# Side-chain substitutions in a minibinder against a DUF2690 protein

The target is a DUF2690 domain-containing protein from Arthrobacter; the sequence used may represent just one domain.

Target sequence: MWKRKAVAALILAGGMALGLPTGAQAAPAHHPLEGTDPTATGCNIGAYVVKSWDMRNAVYNEVQGLAQLVYSPACGMNWVNVYGFTSGNSYRVVMHGHAEGSSFYETAVGAGGSAATLQTYAPGSTCVDVMWQISNTTSLFREGWGTSTIC

The starting design, a 73-residue minibinder: MRREFRLSKRLKAKLPGRGEVEVEVFKSEDGREAYLFIKDPDGEVFRAFLVKDPDDFDAEDVKNLVVTVERLN

The two are predicted to dock like this:
């Protein structure tokens, strides 16, 4: 993991704290595994798909790819897998957990590819937003998108 | 390629027919793009919009963007 600030202090109004390290006014504390790789952390072990979406083009209503929200009960972590099937498209997914300190995570693939986002802490009923998008530079009729919130 | 977008600022915008909403702007590491997370005043509704040049983005830009997206739905 690239260097993190070692301070678990909250960045609100920026409170001036005499004698604190330079990072004393750092971002609010977040889960230690926030924004990390599910496989490298071992969070993928025992994880399961919570929800799947057929990624369909809007005009033709044809399946072009697959998005999956995955939950790790061992870690309380979530990530999104994306699989692109149909050539000529680009497939993008975006995920955002509702827990404090969560970021937006994005990944994309072309046809025949698969990828996973970095993971976010959203245990139990903590909600996660997922958006998927199909882009096509030659035909707007092949494009599509969807969004969902899973709690 | 996996990207992370971190919270950069919060805005408030008054949307036609929906009242005031809060918008959280999540900026990419290079600062050139952002996702907007928008809560509808009637409830929590996920709306994510990829925008460019987020430092210049203000409440009027949010208003115009959301109206455009709702027409597409």

The site is mainly a face of beta strands. The binder's first strand pairs with the target's edge through backbone hydrogen bonds, R3 to target E106 and F5 to target F104. Several binder side chains gather around that phenylalanine, while binder R2 forms a salt bridge with target D37.

None of these binders has been made or tested; all structures and binding effects are computed. Each variant is compared with the parent sequence, the best design up to that point. Substitutions always refer to binder residues.

## L50->F and N73->D

In this binder, L50->F with N73->D is predicted to reduce binding. In the parent sequence, L50 on strand 4 only grazes target R92, and the terminal N73 only grazes target W145. The variant has no reliable pose, so we cannot tell whether the larger ring or the added charge is responsible. Neither is kept.

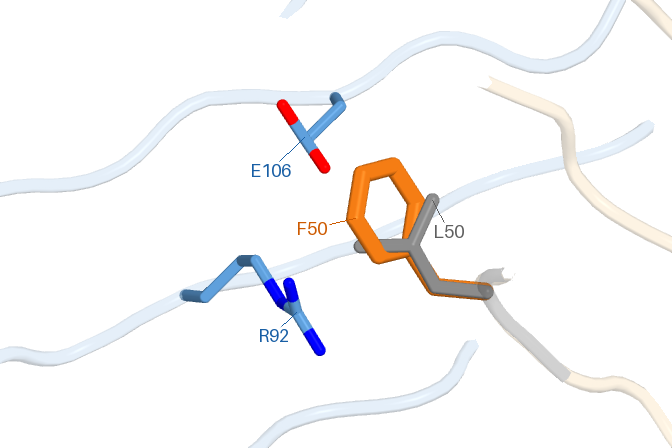
L50->F on the parent pose near target R92 and E106, with the old side chain gray, the new one orange and target residues blue. Here and below, any dashes link polar atoms that lie close in one sampled model; the text counts only contacts that most of the models share.

## F37->L

It would seem that F37->L leaves predicted affinity for the target higher. On strand 3, F37 lies against target H96 and F104. Leucine retains only F104, the pose shifts, and binder F26 also leaves H96. Lost contacts do not explain a gain, though a smaller hydrophobic side chain may let the surfaces settle together more comfortably. L37 enters the parent sequence.

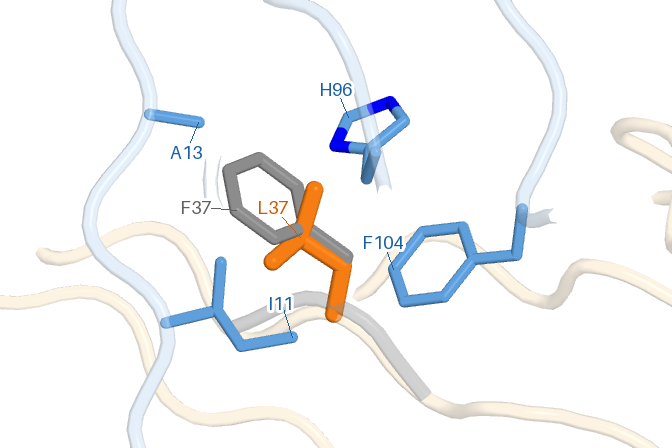
F37->L with target H96 and F104, the old binder laid onto the new pose.

## G43->D and R47->D

The modelled interface after G43->D and R47->D is plausibly about as stable as before. Neither original residue has a steady target contact. Loop residue D43 now brushes target H98, while D47 on strand 4 forms a salt bridge with target R142 and rests on W145. The pose shifts and other contacts change, without net benefit, so the parent sequence stands.

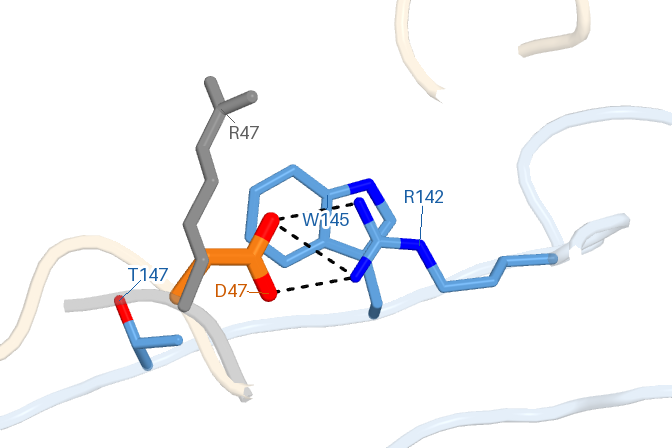
R47->D with target R142, W145 and T147, the old binder laid onto the new pose.

## V45->I and R47->D

The likely effect of V45->I with R47->D is that predicted binding gets stronger. Loop residue V45 has no steady contact, but I45 sits against target D129, T147 and S148 and makes a backbone hydrogen bond to T149. D47 again pairs with target R142, and the shifted pose returns binder F26 and L37 to target H96.

Since the salt bridge also appears in the previous variant, the extra reach of isoleucine may matter here, but neither substitution is tested alone. Both are carried forward.

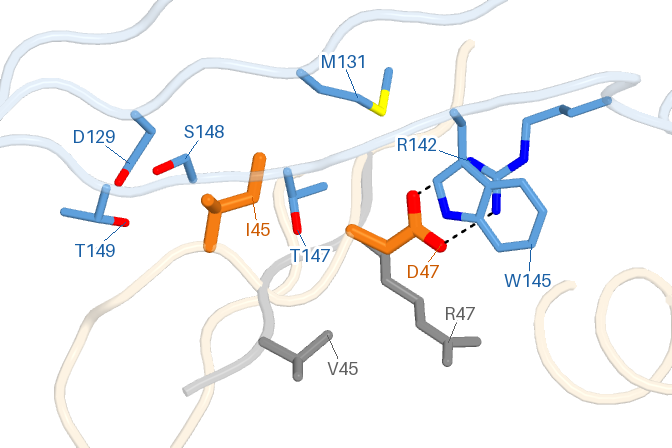
V45->I and R47->D with target D129, R142 and T147 to T149, the old binder laid onto the new pose.

## I45->F and D47->M

In this binder, I45->F with D47->M is predicted to reduce binding sharply. The pose moves and neither new residue holds a steady contact, so both the isoleucine packing and the bridge to target R142 disappear. Phenylalanine may be too bulky, and methionine has no charge to offer an arginine. The parent sequence is retained.

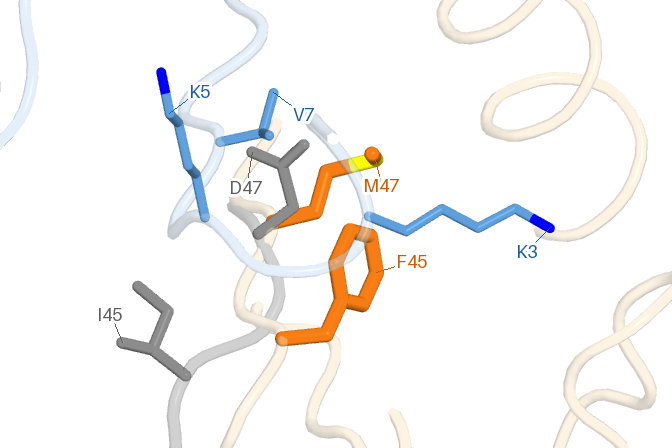
I45->F and D47->M with target K3, K5 and V7, the old binder laid onto the new pose.

## E24->F and I45->F

It would seem that E24->F with I45->F leaves predicted affinity much lower. E24 on strand 2 only skims target H96, and F24 finds no steady partner. F45 again loses the isoleucine's contacts as the pose shifts. This repetition suggests that a ring fits poorly at 45, although E24->F may contribute. Both are discarded.

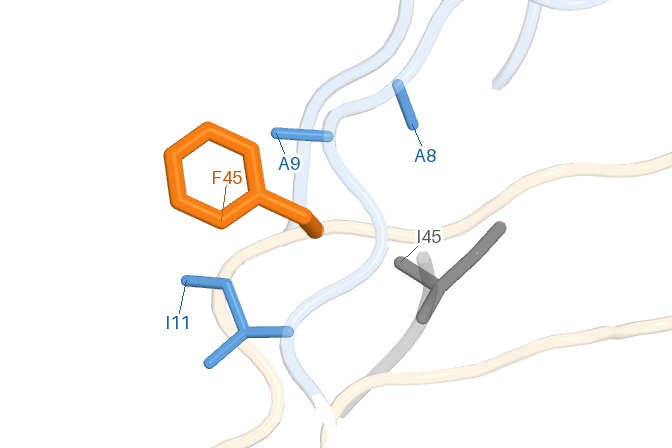
I45->F with target A8, A9 and I11, the old binder laid onto the new pose.

## L65->A

The modelled interface after L65->A is plausibly far less stable. L65, on the binder's helix, meets target loop residue L140, which alanine is too short to reach. A hydrophobic contact away from the paired strands therefore appears important, though leucine may also support the binder's own fold. L65 stays.

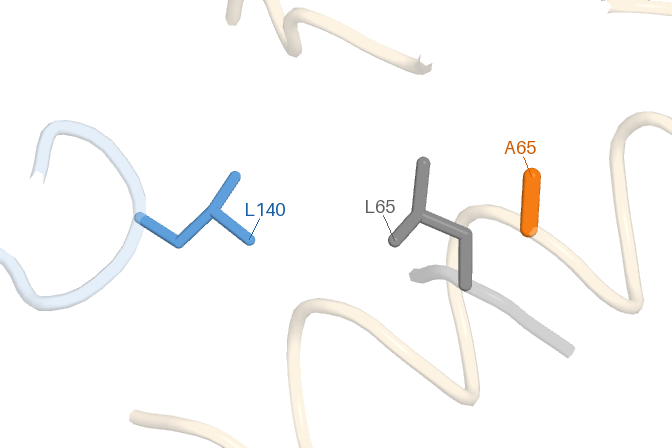
L65->A beside target L140.

## F49->W and N73->E

The likely effect of F49->W with N73->E is that predicted binding gets much weaker. On strand 4, tryptophan turns a marginal contact with target R142 into fuller packing. However, E73 loses the contact that N73 now makes with target W145, and binder A48 leaves target F104. Those losses may outweigh the gain, and neither substitution is adopted.

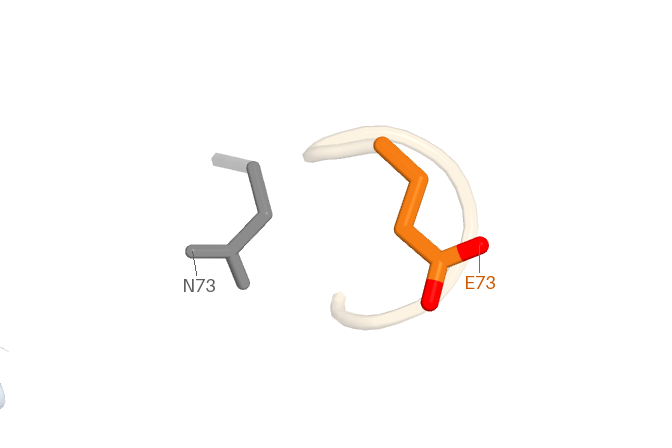
N73->E, the old binder laid onto the new pose, with no target residue close enough to draw.

## R3->K and L50->R

In this binder, R3->K with L50->R is predicted to reduce binding greatly. K3 preserves the backbone pairing with target E106 but loses the arginine's salt bridge. R50, replacing a leucine that hardly meets E106, takes over that bridge but lies near the positive target R92, as R3 does in the parent sequence. The bridge may not be interchangeable between positions, and the pair is dropped.

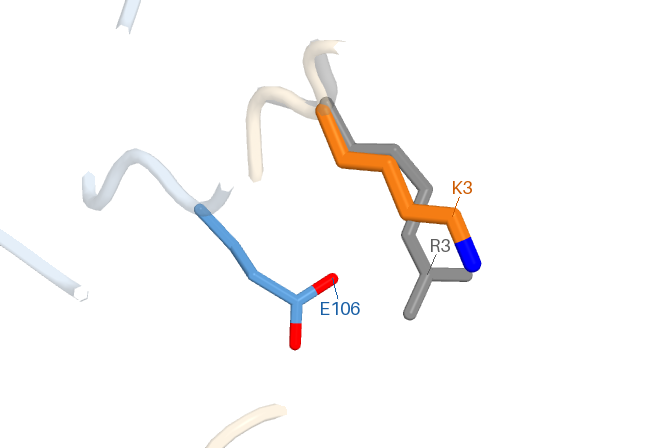
R3->K beside target E106.

## E4->R

It would seem that E4->R leaves predicted affinity about where it was. On strand 1, both side chains hydrogen-bond to target S103 and lie against S103 and Y105. Arginine also reaches target E34 and G35, while binder F5 loses its packing with target E106. Tolerance of a charge reversal suggests that length and hydrogen bonding count for more than charge here. E4 remains.

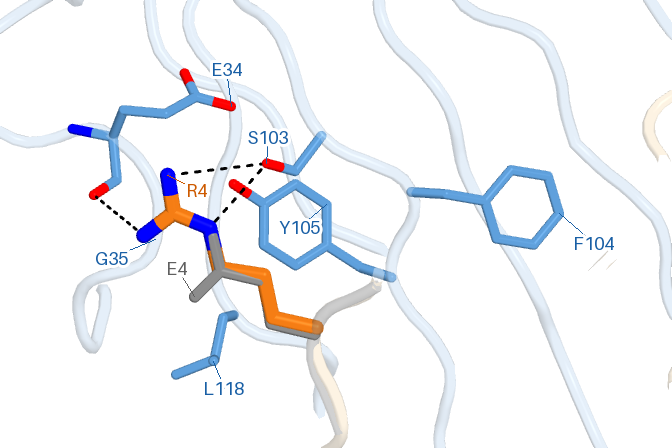
E4->R with target E34, G35, S103 and Y105.

## R3->Y

The modelled interface after R3->Y is plausibly much less stable. R3 engages target E106 through both backbone and side chain, whereas the tyrosine variant gives no trustworthy pose. An uncharged ring cannot form the salt bridge. As this is the only substitution, arginine appears valuable despite the nearby target R92, and it is retained.

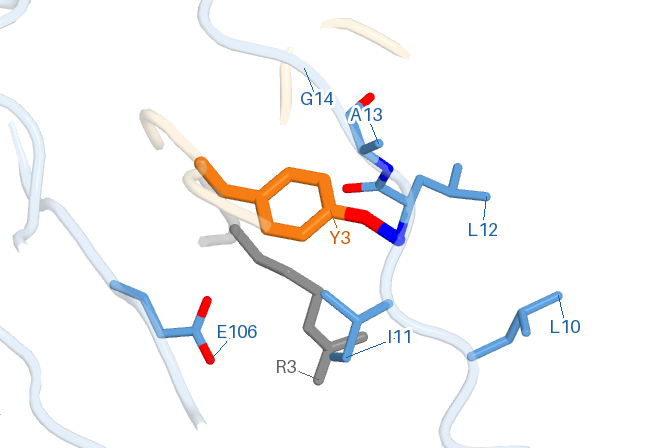
R3->Y with target E106 and residues L10 to G14.

## E4->R and A48->S

The likely effect of E4->R with A48->S is that predicted binding gets far weaker. R4 makes much the same contacts as it does alone, which points to A48->S. Alanine on strand 4 touches target F104; serine meets target M131 instead, and the binder's E44 and I45 loosen their hold on target S148 and T149. A hydroxyl may be unwelcome on this hydrophobic patch. Neither change is kept.

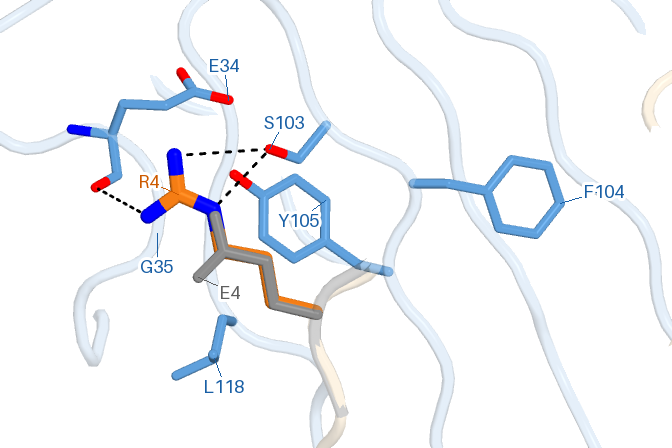
E4->R with target E34, G35, S103 and Y105.

## E4->W and D47->Y

In this binder, E4->W with D47->Y is predicted to reduce binding substantially. W4 lies against target Y105 and L118 but gives up the hydrogen bond to S103. Y47 loses the bridge to target R142 and finds no steady replacement in the shifted pose. Either lost polar interaction could be costly, and the parent sequence is unchanged.

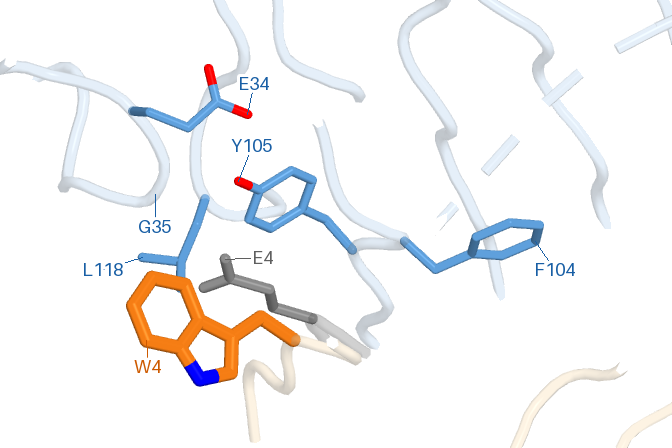
E4->W with target Y105 and L118, the old binder laid onto the new pose.

## E4->D and L72->Q

It would seem that E4->D with L72->Q leaves predicted affinity lower. Aspartate keeps the charge and the contact with target Y105 but, being shorter, loses S103. On the helix, L72 rests on target L140, while polar glutamine only skirts L140 and F141. Either change could account for the decline, and both are set aside.

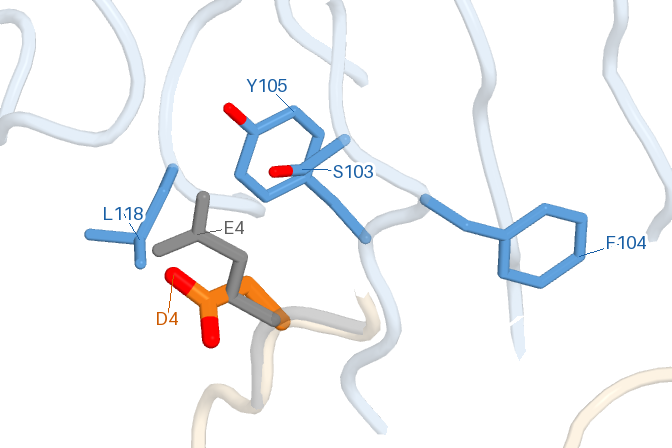
E4->D with target S103 and Y105, the old binder laid onto the new pose.

## F26->N

The modelled interface after F26->N is plausibly far less stable. F26 on strand 2 spans target H96 and F104, but asparagine reaches only F104. Binder E44 and I45 also lose packing along target T147 to T149. The large ring seems to help seat the binder beyond its immediate neighbours, and it stays.

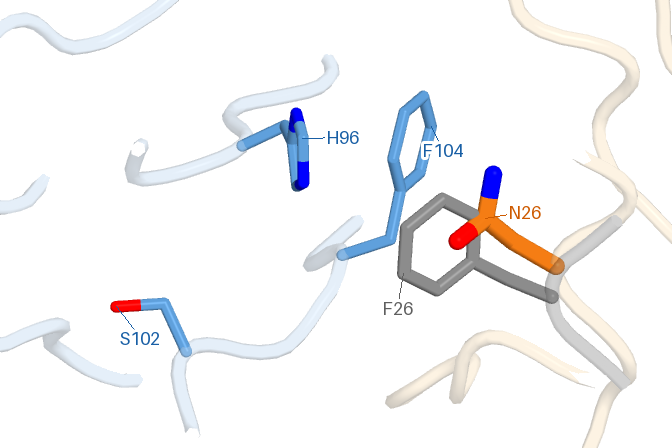
F26->N with target H96, S102 and F104.

## L37->F and I45->V

The likely effect of L37->F with I45->V, which restores two starting residues, is that predicted binding gets much weaker. F37 keeps target F104 and trades H96 for V94 and D129, while binder A48 loses F104. V45 makes backbone hydrogen bonds and still touches target D129, but no longer packs against T147 or S148. D47 is still present, so it seems insufficient by itself. L37 and I45 are retained.

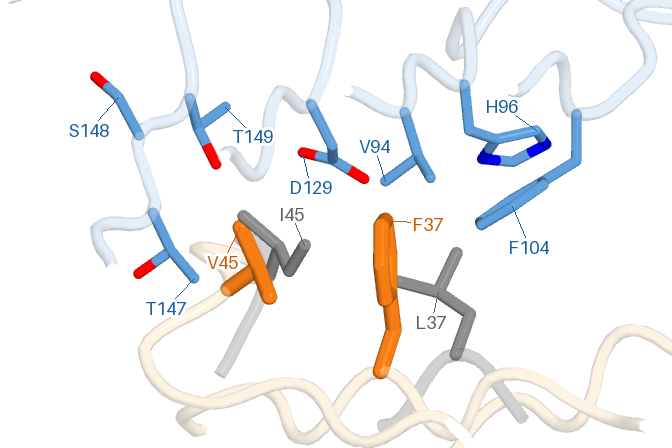
L37->F and I45->V with target V94, H96, F104, D129 and T147 to T149.

## F46->L

In this binder, F46->L is predicted to leave binding essentially unaltered. In the parent pose, F46 on strand 4 only brushes target T147, and leucine is similarly marginal at W145 and T147. The ring apparently adds little to the interface. The parent sequence keeps F46.

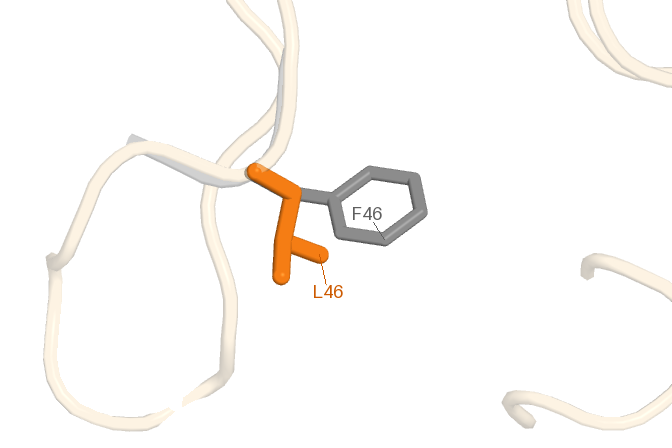
F46->L, with no target residue close enough to draw.

## What the predictions favor

The best design carries F37->L, V45->I and R47->D. It is predicted to bind far better than the starting design, and its interface is modelled with confidence.

Final sequence: MRREFRLSKRLKAKLPGRGEVEVEVFKSEDGREAYLLIKDPDGEIFDAFLVKDPDDFDAEDVKNLVVTVERLN

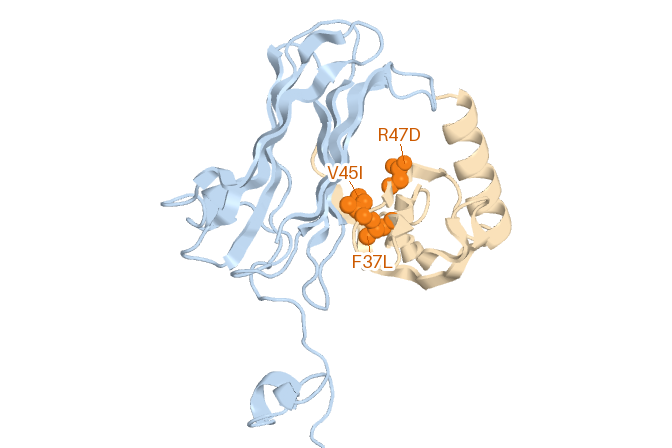
The final complex, target pale blue and binder pale orange, with side chains that differ from the start as orange spheres.

The predictions favor a binder that pairs its first strand with target F104 to E106, with arginine at position 3 to engage E106. Position 4 accepts glutamate or arginine, both long enough to hydrogen-bond to target S103. Binder R2, F5 and Y35 also contribute contacts but are never varied.

Around target H96 and F104, the preference is for hydrophobic side chains of particular sizes: phenylalanine at binder position 26, leucine at 37 and alanine at 48. The helix appears to need leucine at 65, and perhaps at 72, facing target L140. Isoleucine at 45, along target T147 to T149, and aspartate at 47, opposite target R142, are favored as a pair.

The changes to avoid are tyrosine at 3, polar residues at 26 or 48, phenylalanine at 37 and shortening to alanine at 65. Aromatic rings at 45 or 47 also look unfavorable, though that evidence comes only from paired substitutions. Throughout, predicted binding seems to depend more on the fit of each side chain than on added bulk or extra contacts.